# Fitting an antibody Fv to the aromatic face of CspA

A lone tryptophan sits beside a group of exposed phenylalanines on the β-sheet of the target, cold shock-like protein CspA from Pseudomonadota. Loops bearing lysines and an aspartate border this aromatic face.

Target sequence: MPSGTVKWFNDAKGFGFIQPDGGGPDAFAHFSAIQAEGFKTLKEGARVEFELAEGAKGVMATNIRPSNDNTTSPPAPSSPAPETGL

Starting Fv: VH: QVQLQQSGPRLVRPSQTLSLTCAISGDSASNVIDEYSWIRQSPSRGLEWLGRTFYVGRWYDDYAVSVKSRITVNPDTSRNQFTLQLNSVTPEDTALYYCARESYDYSTSELTKSYWGQGTLVTVSS VL: QSALTQPASVSGSPGQSITISCTGTSSDDGRIDYVSWYQQHPDKAPKVLLYEVSKRLSGVSSRFSGSKSGNTASLTISGLQAEDQADYHCSSYDSGRLLVFGGGTKLTVL

Here is the predicted structure of the unmutated complex.
């Protein structure tokens, strides 16, 4: 089951990117793909589970949901260098 | 240089459909998300965002609640243009209509470019 | 949806600094973190000056700066010039990610 860490998410535009745990390109995350109560958003550094779909400009995340650990999420991202995330 | 040129009727009768076209000259950069929007302006309501469409793997649409049941923004990539279709118009839809294209960097979400059309004054009256 | 409140008019003399406020009614700090500012001269389309509160679009003069405090975003224009006379609009998003504009502020340069 794919999992990863939110690289960034823009609340105004409703999209961002997730860094998959196993490496590979960052996955595009649209707010409509978020399985959450209330205002659908992601926080930088949050742990998520998701499914991958291929898109024209790379991979897209679908069915995005919080990791089973809902308690806390560190703010410090440990994502790879940006050129590997495209 | 990117330019947005608007076209469409300036007078529409109540209950008809308002259709406006925004033609874009110039190509988008390969590392951006292009967002295509319609905005209108009237003395009574000021600036009013109507909706947007953008493509990442598929087209996404967002429409203002006030017009959501009547509006469509249609991209036409083969002609490098996009259209506004607003159904069942009333005199309250009289406004100066603008199209806009804004480009956002994929990796940072930062706004890199913003272009607006010249505006089209549309009057809805019998 | 939240309304954005701007003063109807402000004025200043050449060389002064002026500030235009944009106050939301929402308690969600994320919404106020994405305020944009537009300049509109008569008979022209609006032009983006700032986005995300304080970021300038490329080519926009450093005389334009932005900040926020509480639920109020501010546009500051330093070294006021005659060509700064225009309408100024703020925008942000609502809970549905739909853009909303403030009512606009007419800046007069005396």
């Amino acid at each position: 089951m794919p999992s990863g860490t939110v690289k960034w998410f823009n609340d105004a535009k409703g999209f961002g990117f997730i860094q998959p745990d196993g490496g590979g390109p960052d996955a595009f995350a649209h707010f409509s793909a978020i399985q959450a109560e209330g205002f659908k958003t992601l926080k930088e550094g949050a742990r998520v589970e998701f499914e991958l779909a291929e898109g024209a400009k790379g991979v897209m995340a679908t069915n995005i949901r919080p990791s089973n650990d809902n308690t806390t999420s560190p703010p410090a991202p440990s994502s790879p260098a940006p050129e590997t995330g495209l | 240089q990117v330019q947005l040129q608007q076209s469409g009727p300036r007078l529409v009768r109540p209950s008809q459909t308002l259709s406006l076209t925004c033609a874009i000259s110039g190509d988008s950069a390969s590392n951006v998300i292009d967002e295509y929007s319609w905005i209108r302006q009237s003395p009574s309501r000021g600036l009013e965002w109507l909706g947007r469409t953008f493509y990442v793997g598929r087209w996404y649409d967002d429409y203002a609640v006030s017009v959501k049941s009547r509006i469509t923004v249609n991209p036409d990539t083969s002609r490098n243009q996009f259209t506004l279709q607003l159904n069942s118009v009333t005199p309250e839809d009289t406004a100066l209509y603008y199209c806009a294209r804004e480009s956002y960097d994929y990796s940072t979400s930062e706004l890199t470019k913003s272009y607006w059309g010249q505006g089209t004054l549309v009057t809805v009256s019998s | 949806q939240s309304a954005l409140t701007q003063p109807a008019s402000v004025s200043g003399s050449p060389g002064q600094s002026i500030t235009i406020s944009c106050t939301g009614t929402s308690s969600d700090d994320g919404r106020i973190d994405y305020v944009s500012w537009y300049q509109q001269h008569p008979d022209k389309a609006p032009k983006v000056l700032l986005y995300e509160v304080s970021k300038r679009l490329s080519g926009v003069s450093s005389r334009f700066s932005g900040s926020k405090s509480g639920n109020t975003a501010s546009l500051t224009i330093s070294g006021l010039q005659a060509e700064d006379q225009a309408d100024y609009h703020c925008s942000s998003y609502d809970s549905g990610r739909l853009l909303v504009f403030g009512g606009g502020t007419k800046l007069t340069v005396l």

Numbering runs sequentially along each chain, without an antibody numbering scheme. All structures and binding effects here are computed predictions, not measurements. Each trial modifies the current lead, which at first is the starting Fv.

## Trial 1: Light-chain Arg97Asn

Versus the current lead, light-chain Arg97Asn is predicted to bind about equally well. In CDR-L3, the arginine forms a salt bridge with target Asp11, hydrogen-bonds to the Asp11 and Lys40 backbones, and rests against Gly14, Phe31 and Phe39. The shorter asparagine keeps none of this. Heavy-chain Asp62 picks up target His30 and Phe31, which may compensate. The lead stays.

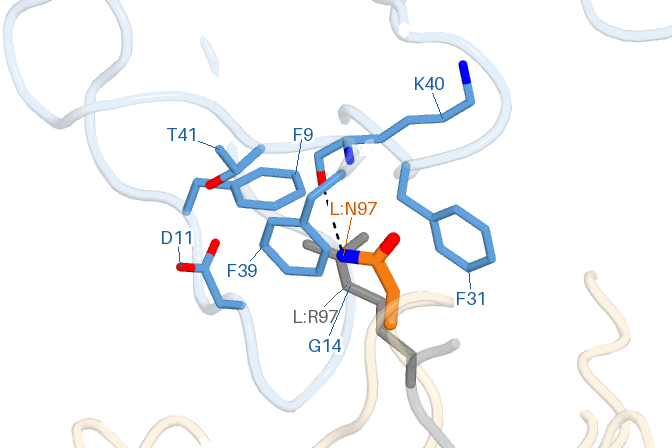
Light-chain Arg97Asn, with the old side chain gray, the new one orange, and target residues including Asp11, Phe39 and Lys40 blue. These views use one predicted model apiece and draw its polar contacts as dashes; the text follows the consensus of the predictions, so the two can differ.

## Trial 2: Light-chain Tyr34Asn/Arg97Lys

On a quick pass, light-chain Tyr34Asn/Arg97Lys seems binding-neutral in the prediction. Lysine, also long and positive, preserves the salt bridge to target Asp11 and the packing around Phe31 and Phe39. In CDR-L1, Asn34 replaces packing against target Asn10 with a hydrogen bond and still touches Ala12. Neither mutation is kept.

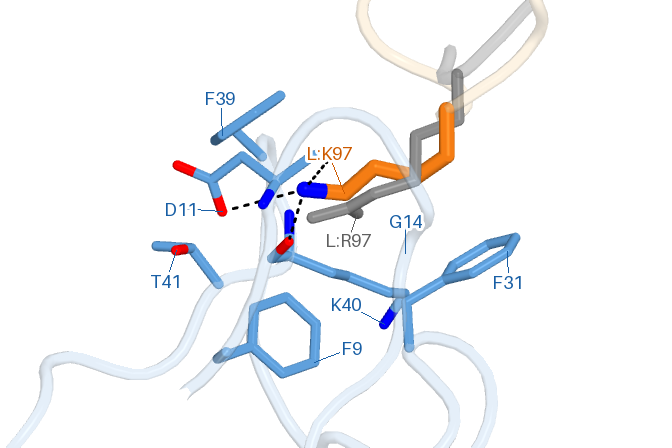
Light-chain Arg97Lys with target Asp11, Phe31, Phe39 and Lys40.

## Trial 3: Heavy-chain Tyr60His

The heavy-chain Tyr60His variant's predicted binding parallels that of the current lead. This CDR-H2 tyrosine lies against target Phe28 and His30, whereas the smaller histidine only grazes His30 in a shifted pose. The lost packing has no evident cost here, and tyrosine stays.

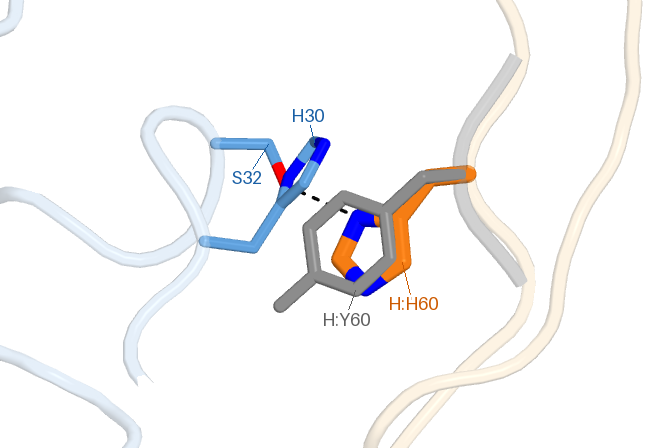
Heavy-chain Tyr60His with target His30 and Ser32, the old binder overlaid on the new pose.

## Trial 4: Heavy-chain Tyr106Phe

With heavy-chain Tyr106Phe in place, the binder is expected to match the current lead. Without its hydroxyl, this CDR-H3 ring still meets target Phe17 but leaves Lys57. Elsewhere, heavy-chain Glu102 gains a salt bridge to target Lys13. The exchange appears even and is not adopted.

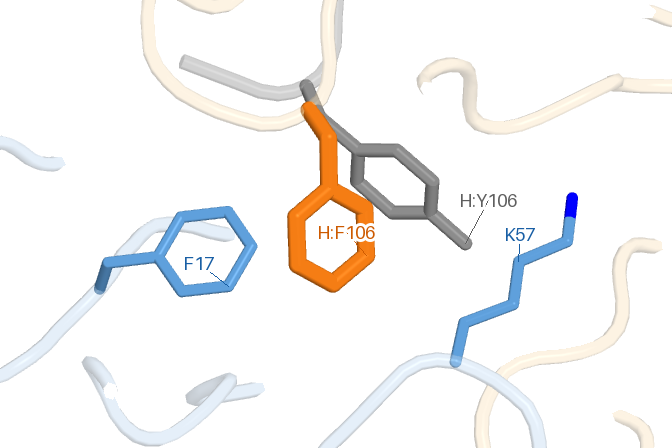
Heavy-chain Tyr106Phe with target Phe17 and Lys57.

## Trial 5: Heavy-chain Val56Thr

Swapped into the current lead, heavy-chain Val56Thr leaves computed binding about the same. Threonine shares valine's branched shape, which probably explains why either fits against target Phe28 from CDR-H2. Heavy-chain Arg58 gains contact with target Met60, while light-chain Tyr34 loses target Asn10. Valine stays.

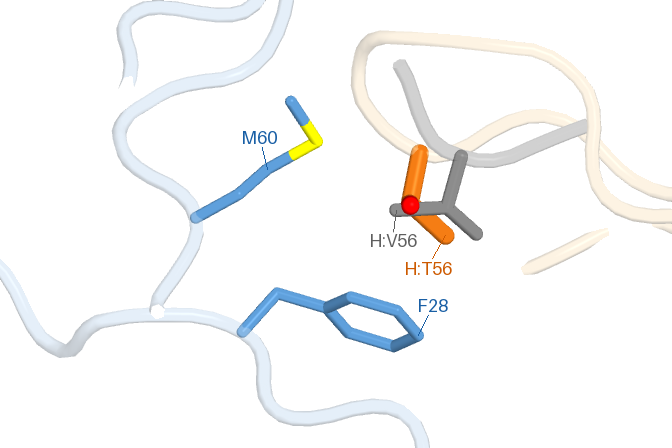
Heavy-chain Val56Thr with target Phe28 and Met60.

## Trial 6: Heavy-chain Tyr106Glu/Ser109Ile

The modelled interaction of heavy-chain Tyr106Glu/Ser109Ile keeps the strength of the current lead. Glutamate gives up target Phe17 and Lys57 and finds no stable partner. Ile109, also in CDR-H3, retains target Trp8 and adds Asn10 as the pose shifts. A loss and a gain may cancel, but the pair cannot show that, and it is dropped.

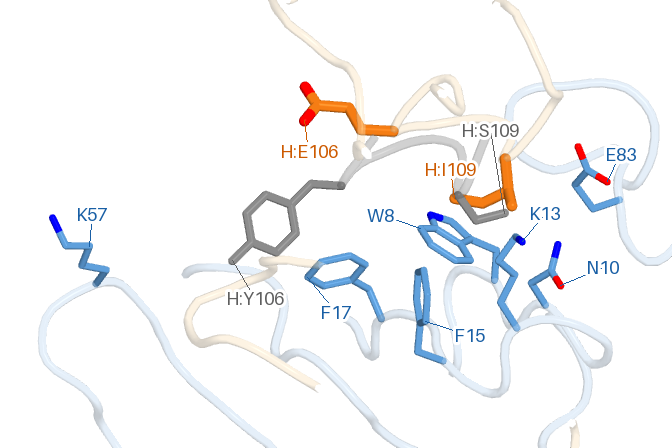
Heavy-chain Tyr106Glu/Ser109Ile with target Trp8, Asn10, Phe17 and Lys57.

## Trial 7: Light-chain Tyr34Lys

Compared with the current lead, light-chain Tyr34Lys binds about as well in the model. Lysine holds on to target Ala12 but loses the ring's contact with Asn10. The pose moves, and heavy-chain Tyr55 replaces Tyr106 against target Lys57. A ring seems optional at light-chain 34, though the lead retains it.

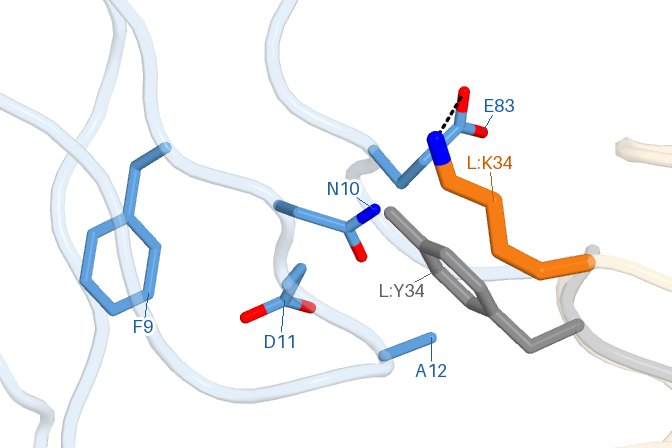
Light-chain Tyr34Lys with target Asn10, Asp11 and Ala12.

## Trial 8: Heavy-chain Tyr60Thr

At a glance, heavy-chain Tyr60Thr looks neutral for predicted binding. The short threonine reaches target His30 but not Phe28. As with histidine, this lead tolerates less packing here, and it goes forward unchanged.

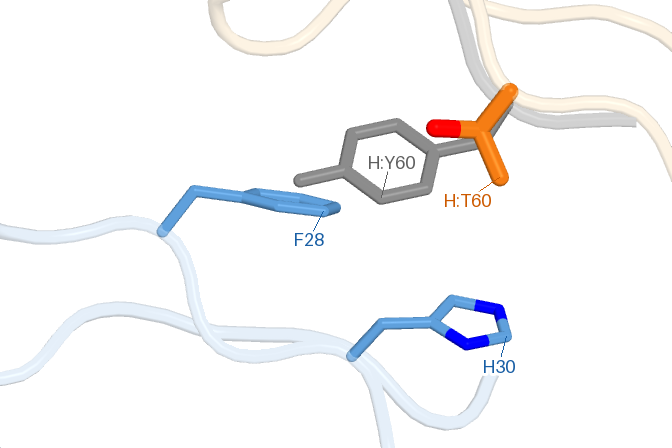
Heavy-chain Tyr60Thr with target Phe28 and His30, the old binder overlaid on the new pose.

## Trial 9: Heavy-chain Phe54Met

The heavy-chain Phe54Met variant's computed binding is on a par with the current lead. The CDR-H2 phenylalanine sits against target Phe15 and His30, while flexible methionine merely brushes these and Phe28. The contacts do not explain why looser packing costs nothing. Phenylalanine stays.

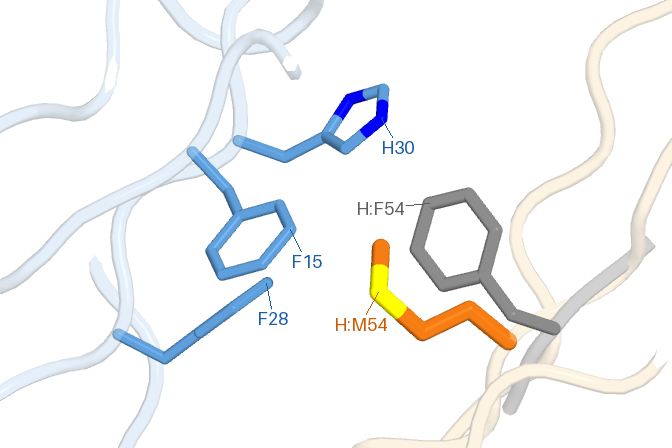
Heavy-chain Phe54Met with target Phe15, Phe28 and His30.

## Trial 10: Heavy-chain Ser107Trp

Carrying heavy-chain Ser107Trp, the binder is predicted to equal the current lead. This CDR-H3 position trades a backbone hydrogen bond to target Trp8 for packing against Lys7, and the pose shifts. The added bulk brings no apparent return and is not kept.

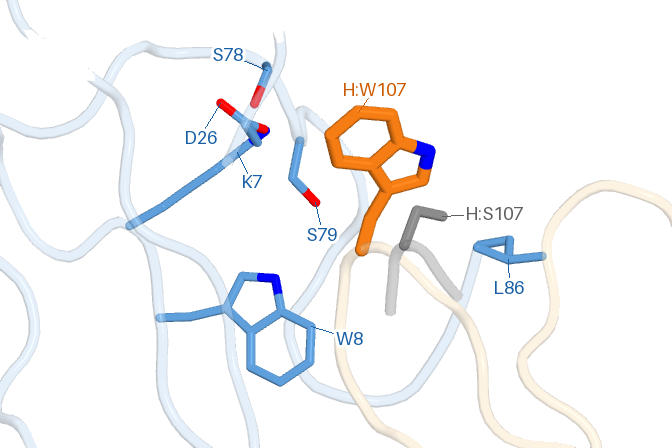
Heavy-chain Ser107Trp with target residues including Lys7 and Trp8.

## Trial 11: Heavy-chain Tyr106Arg

Introduced into the current lead, heavy-chain Tyr106Arg greatly boosts predicted binding. Arginine keeps the packing against target Phe17, leaves Lys57, and adds a backbone hydrogen bond to Trp8. Heavy-chain Ile33 now also reaches target Phe17, and light-chain Arg97 meets target Lys13, although heavy-chain Val32 and Phe54 lose target Lys57 and His30, respectively.

Arginine's flat, positive guanidinium group suits aromatic surfaces, so a cation–π interaction is a plausible contributor. Neither phenylalanine nor glutamate could supply that charge. This variant becomes the current lead.

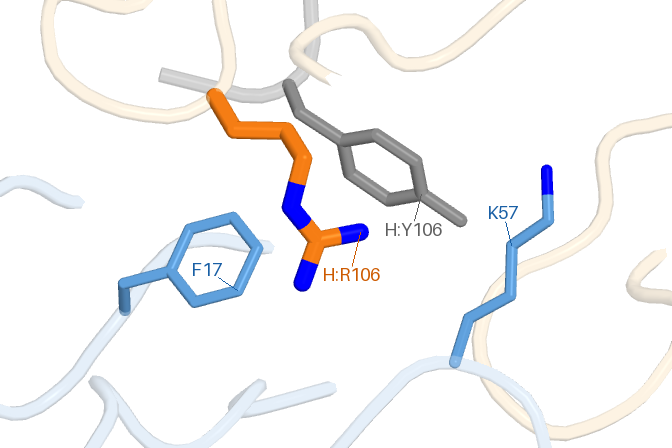
Heavy-chain Tyr106Arg with target Phe17 and Lys57.

## Trial 12: Heavy-chain Tyr60His

With heavy-chain Tyr60His, the modelled interaction loses a great deal of strength against the current lead. Histidine keeps target Phe28 but lets go of His30. The same mutation is neutral in trial 3, so its effect depends on the background. Perhaps the arrangement with heavy-chain Arg106 relies on tyrosine spanning both target rings, though the contacts alone hardly explain so large a drop. Tyrosine stays.

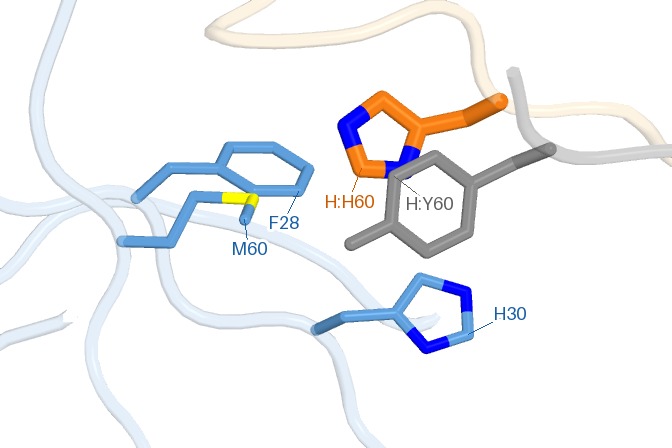
Heavy-chain Tyr60His with target Phe28, His30 and Met60.

## Trial 13: Heavy-chain Ser109Gly

With heavy-chain Ser109Gly in place, the binder is predicted to outperform the current lead. Serine rests against target Trp8, whereas glycine scarcely reaches it, so added contact is not the explanation. Glycine's backbone freedom may let CDR-H3 settle with less strain. The mutation is carried forward.

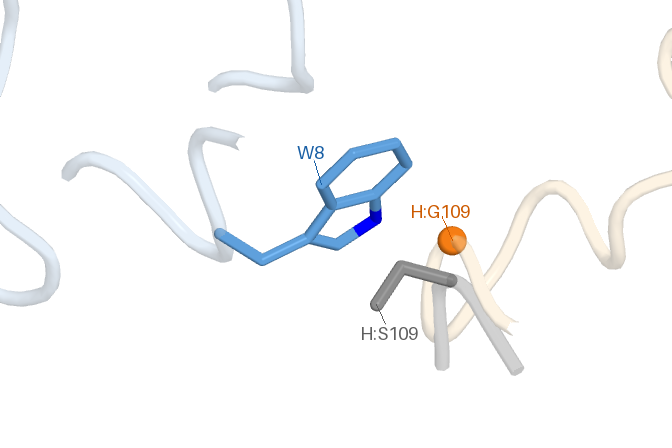
Heavy-chain Ser109Gly with target Trp8.

## Trial 14: Light-chain Tyr93Val

Versus the current lead, light-chain Tyr93Val is expected to bind similarly. In CDR-L3, valine keeps target Ala12 and exchanges Lys13 for Phe39. The shifted pose adds heavy-chain contacts with target Lys13, Phe15 and Ala56, but breaks the salt bridge between light-chain Arg97 and target Asp11. These changes may balance, and the lead is unchanged.

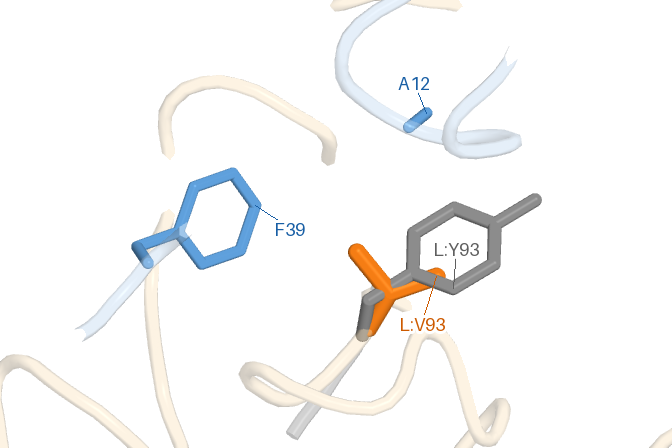
Light-chain Tyr93Val with target Ala12 and Phe39, the old binder overlaid on the new pose.

## Trial 15: Heavy-chain Arg52Gly/Arg58Asp

A quick look at heavy-chain Arg52Gly/Arg58Asp suggests no real change in predicted binding. In CDR-H2, glycine removes a positive charge near target Lys13 but offers no lasting contact. Asp58 settles against target Met60, which arginine only skims. Relieving the likely repulsion brings no net benefit in this pairing, so both arginines stay.

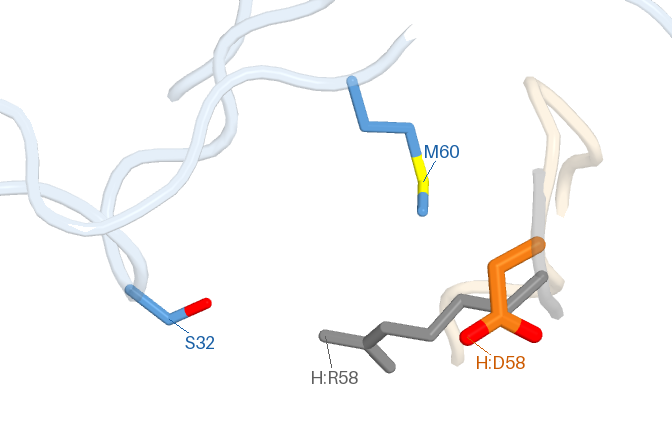
Heavy-chain Arg58Asp with target Ser32 and Met60.

## Trial 16: Heavy-chain Gly57Leu/Tyr104Thr

The heavy-chain Gly57Leu/Tyr104Thr variant outperforms the current lead in computed binding. Where glycine makes only glancing contact, Leu57 extends from CDR-H2 onto target Gly58, Val59 and Met60. In CDR-H3, position 104 stays marginal, grazing target Lys13 and now Trp8. Heavy-chain Arg52 gains a hydrogen bond to the target Lys13 backbone, while heavy-chain Ser107 loses its bond to target Trp8.

Covering a hydrophobic patch with leucine is a reasonable explanation, but neither mutation is tested alone, so the credit belongs to the pair. Both are kept.

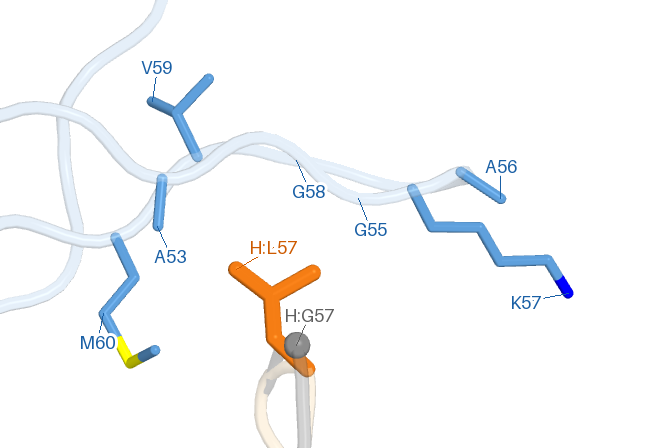
Heavy-chain Gly57Leu with target residues including Gly58, Val59 and Met60.

## The final design and what CspA wants

The best design is the trial 16 variant, heavy-chain Gly57Leu/Tyr104Thr/Tyr106Arg/Ser109Gly with the original light chain. It is predicted to bind far better than the start, and its interface is modelled with confidence.

Final Fv: VH: QVQLQQSGPRLVRPSQTLSLTCAISGDSASNVIDEYSWIRQSPSRGLEWLGRTFYVLRWYDDYAVSVKSRITVNPDTSRNQFTLQLNSVTPEDTALYYCARESTDRSTGELTKSYWGQGTLVTVSS VL: QSALTQPASVSGSPGQSITISCTGTSSDDGRIDYVSWYQQHPDKAPKVLLYEVSKRLSGVSSRFSGSKSGNTASLTISGLQAEDQADYHCSSYDSGRLLVFGGGTKLTVL

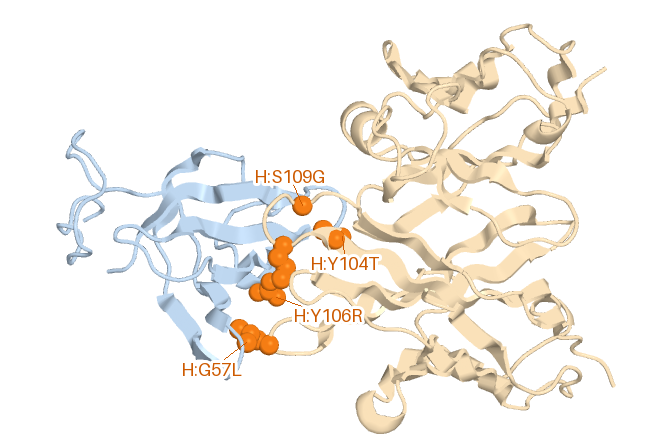
The final complex, with the target pale blue, the binder pale orange, and side chains that differ from the start as orange spheres.

On the aromatic face, the predictions most clearly favor arginine at heavy-chain 106, against target Phe17 and Trp8, and alongside it tyrosine at heavy-chain 60, across target Phe28 and His30. Hydrophobic heavy-chain Ile33, Phe54 and Val56 complete the cover of the target's sheet phenylalanines. The predictions also favor glycine at heavy-chain 109, and leucine at 57 together with threonine at 104.

Around the rim, the model pairs opposite charges: heavy-chain Glu35 and Glu102 with target Lys13, and light-chain Arg31 and Arg97 with target Asp11. Light-chain positions 34, 93 and 97 tolerate the substitutions tried, without predicted gain.

The change to avoid is histidine at heavy-chain 60 once Arg106 is present. More generally, avoid assuming that a bigger side chain will help, or that a position tolerant in one lead stays tolerant in the next.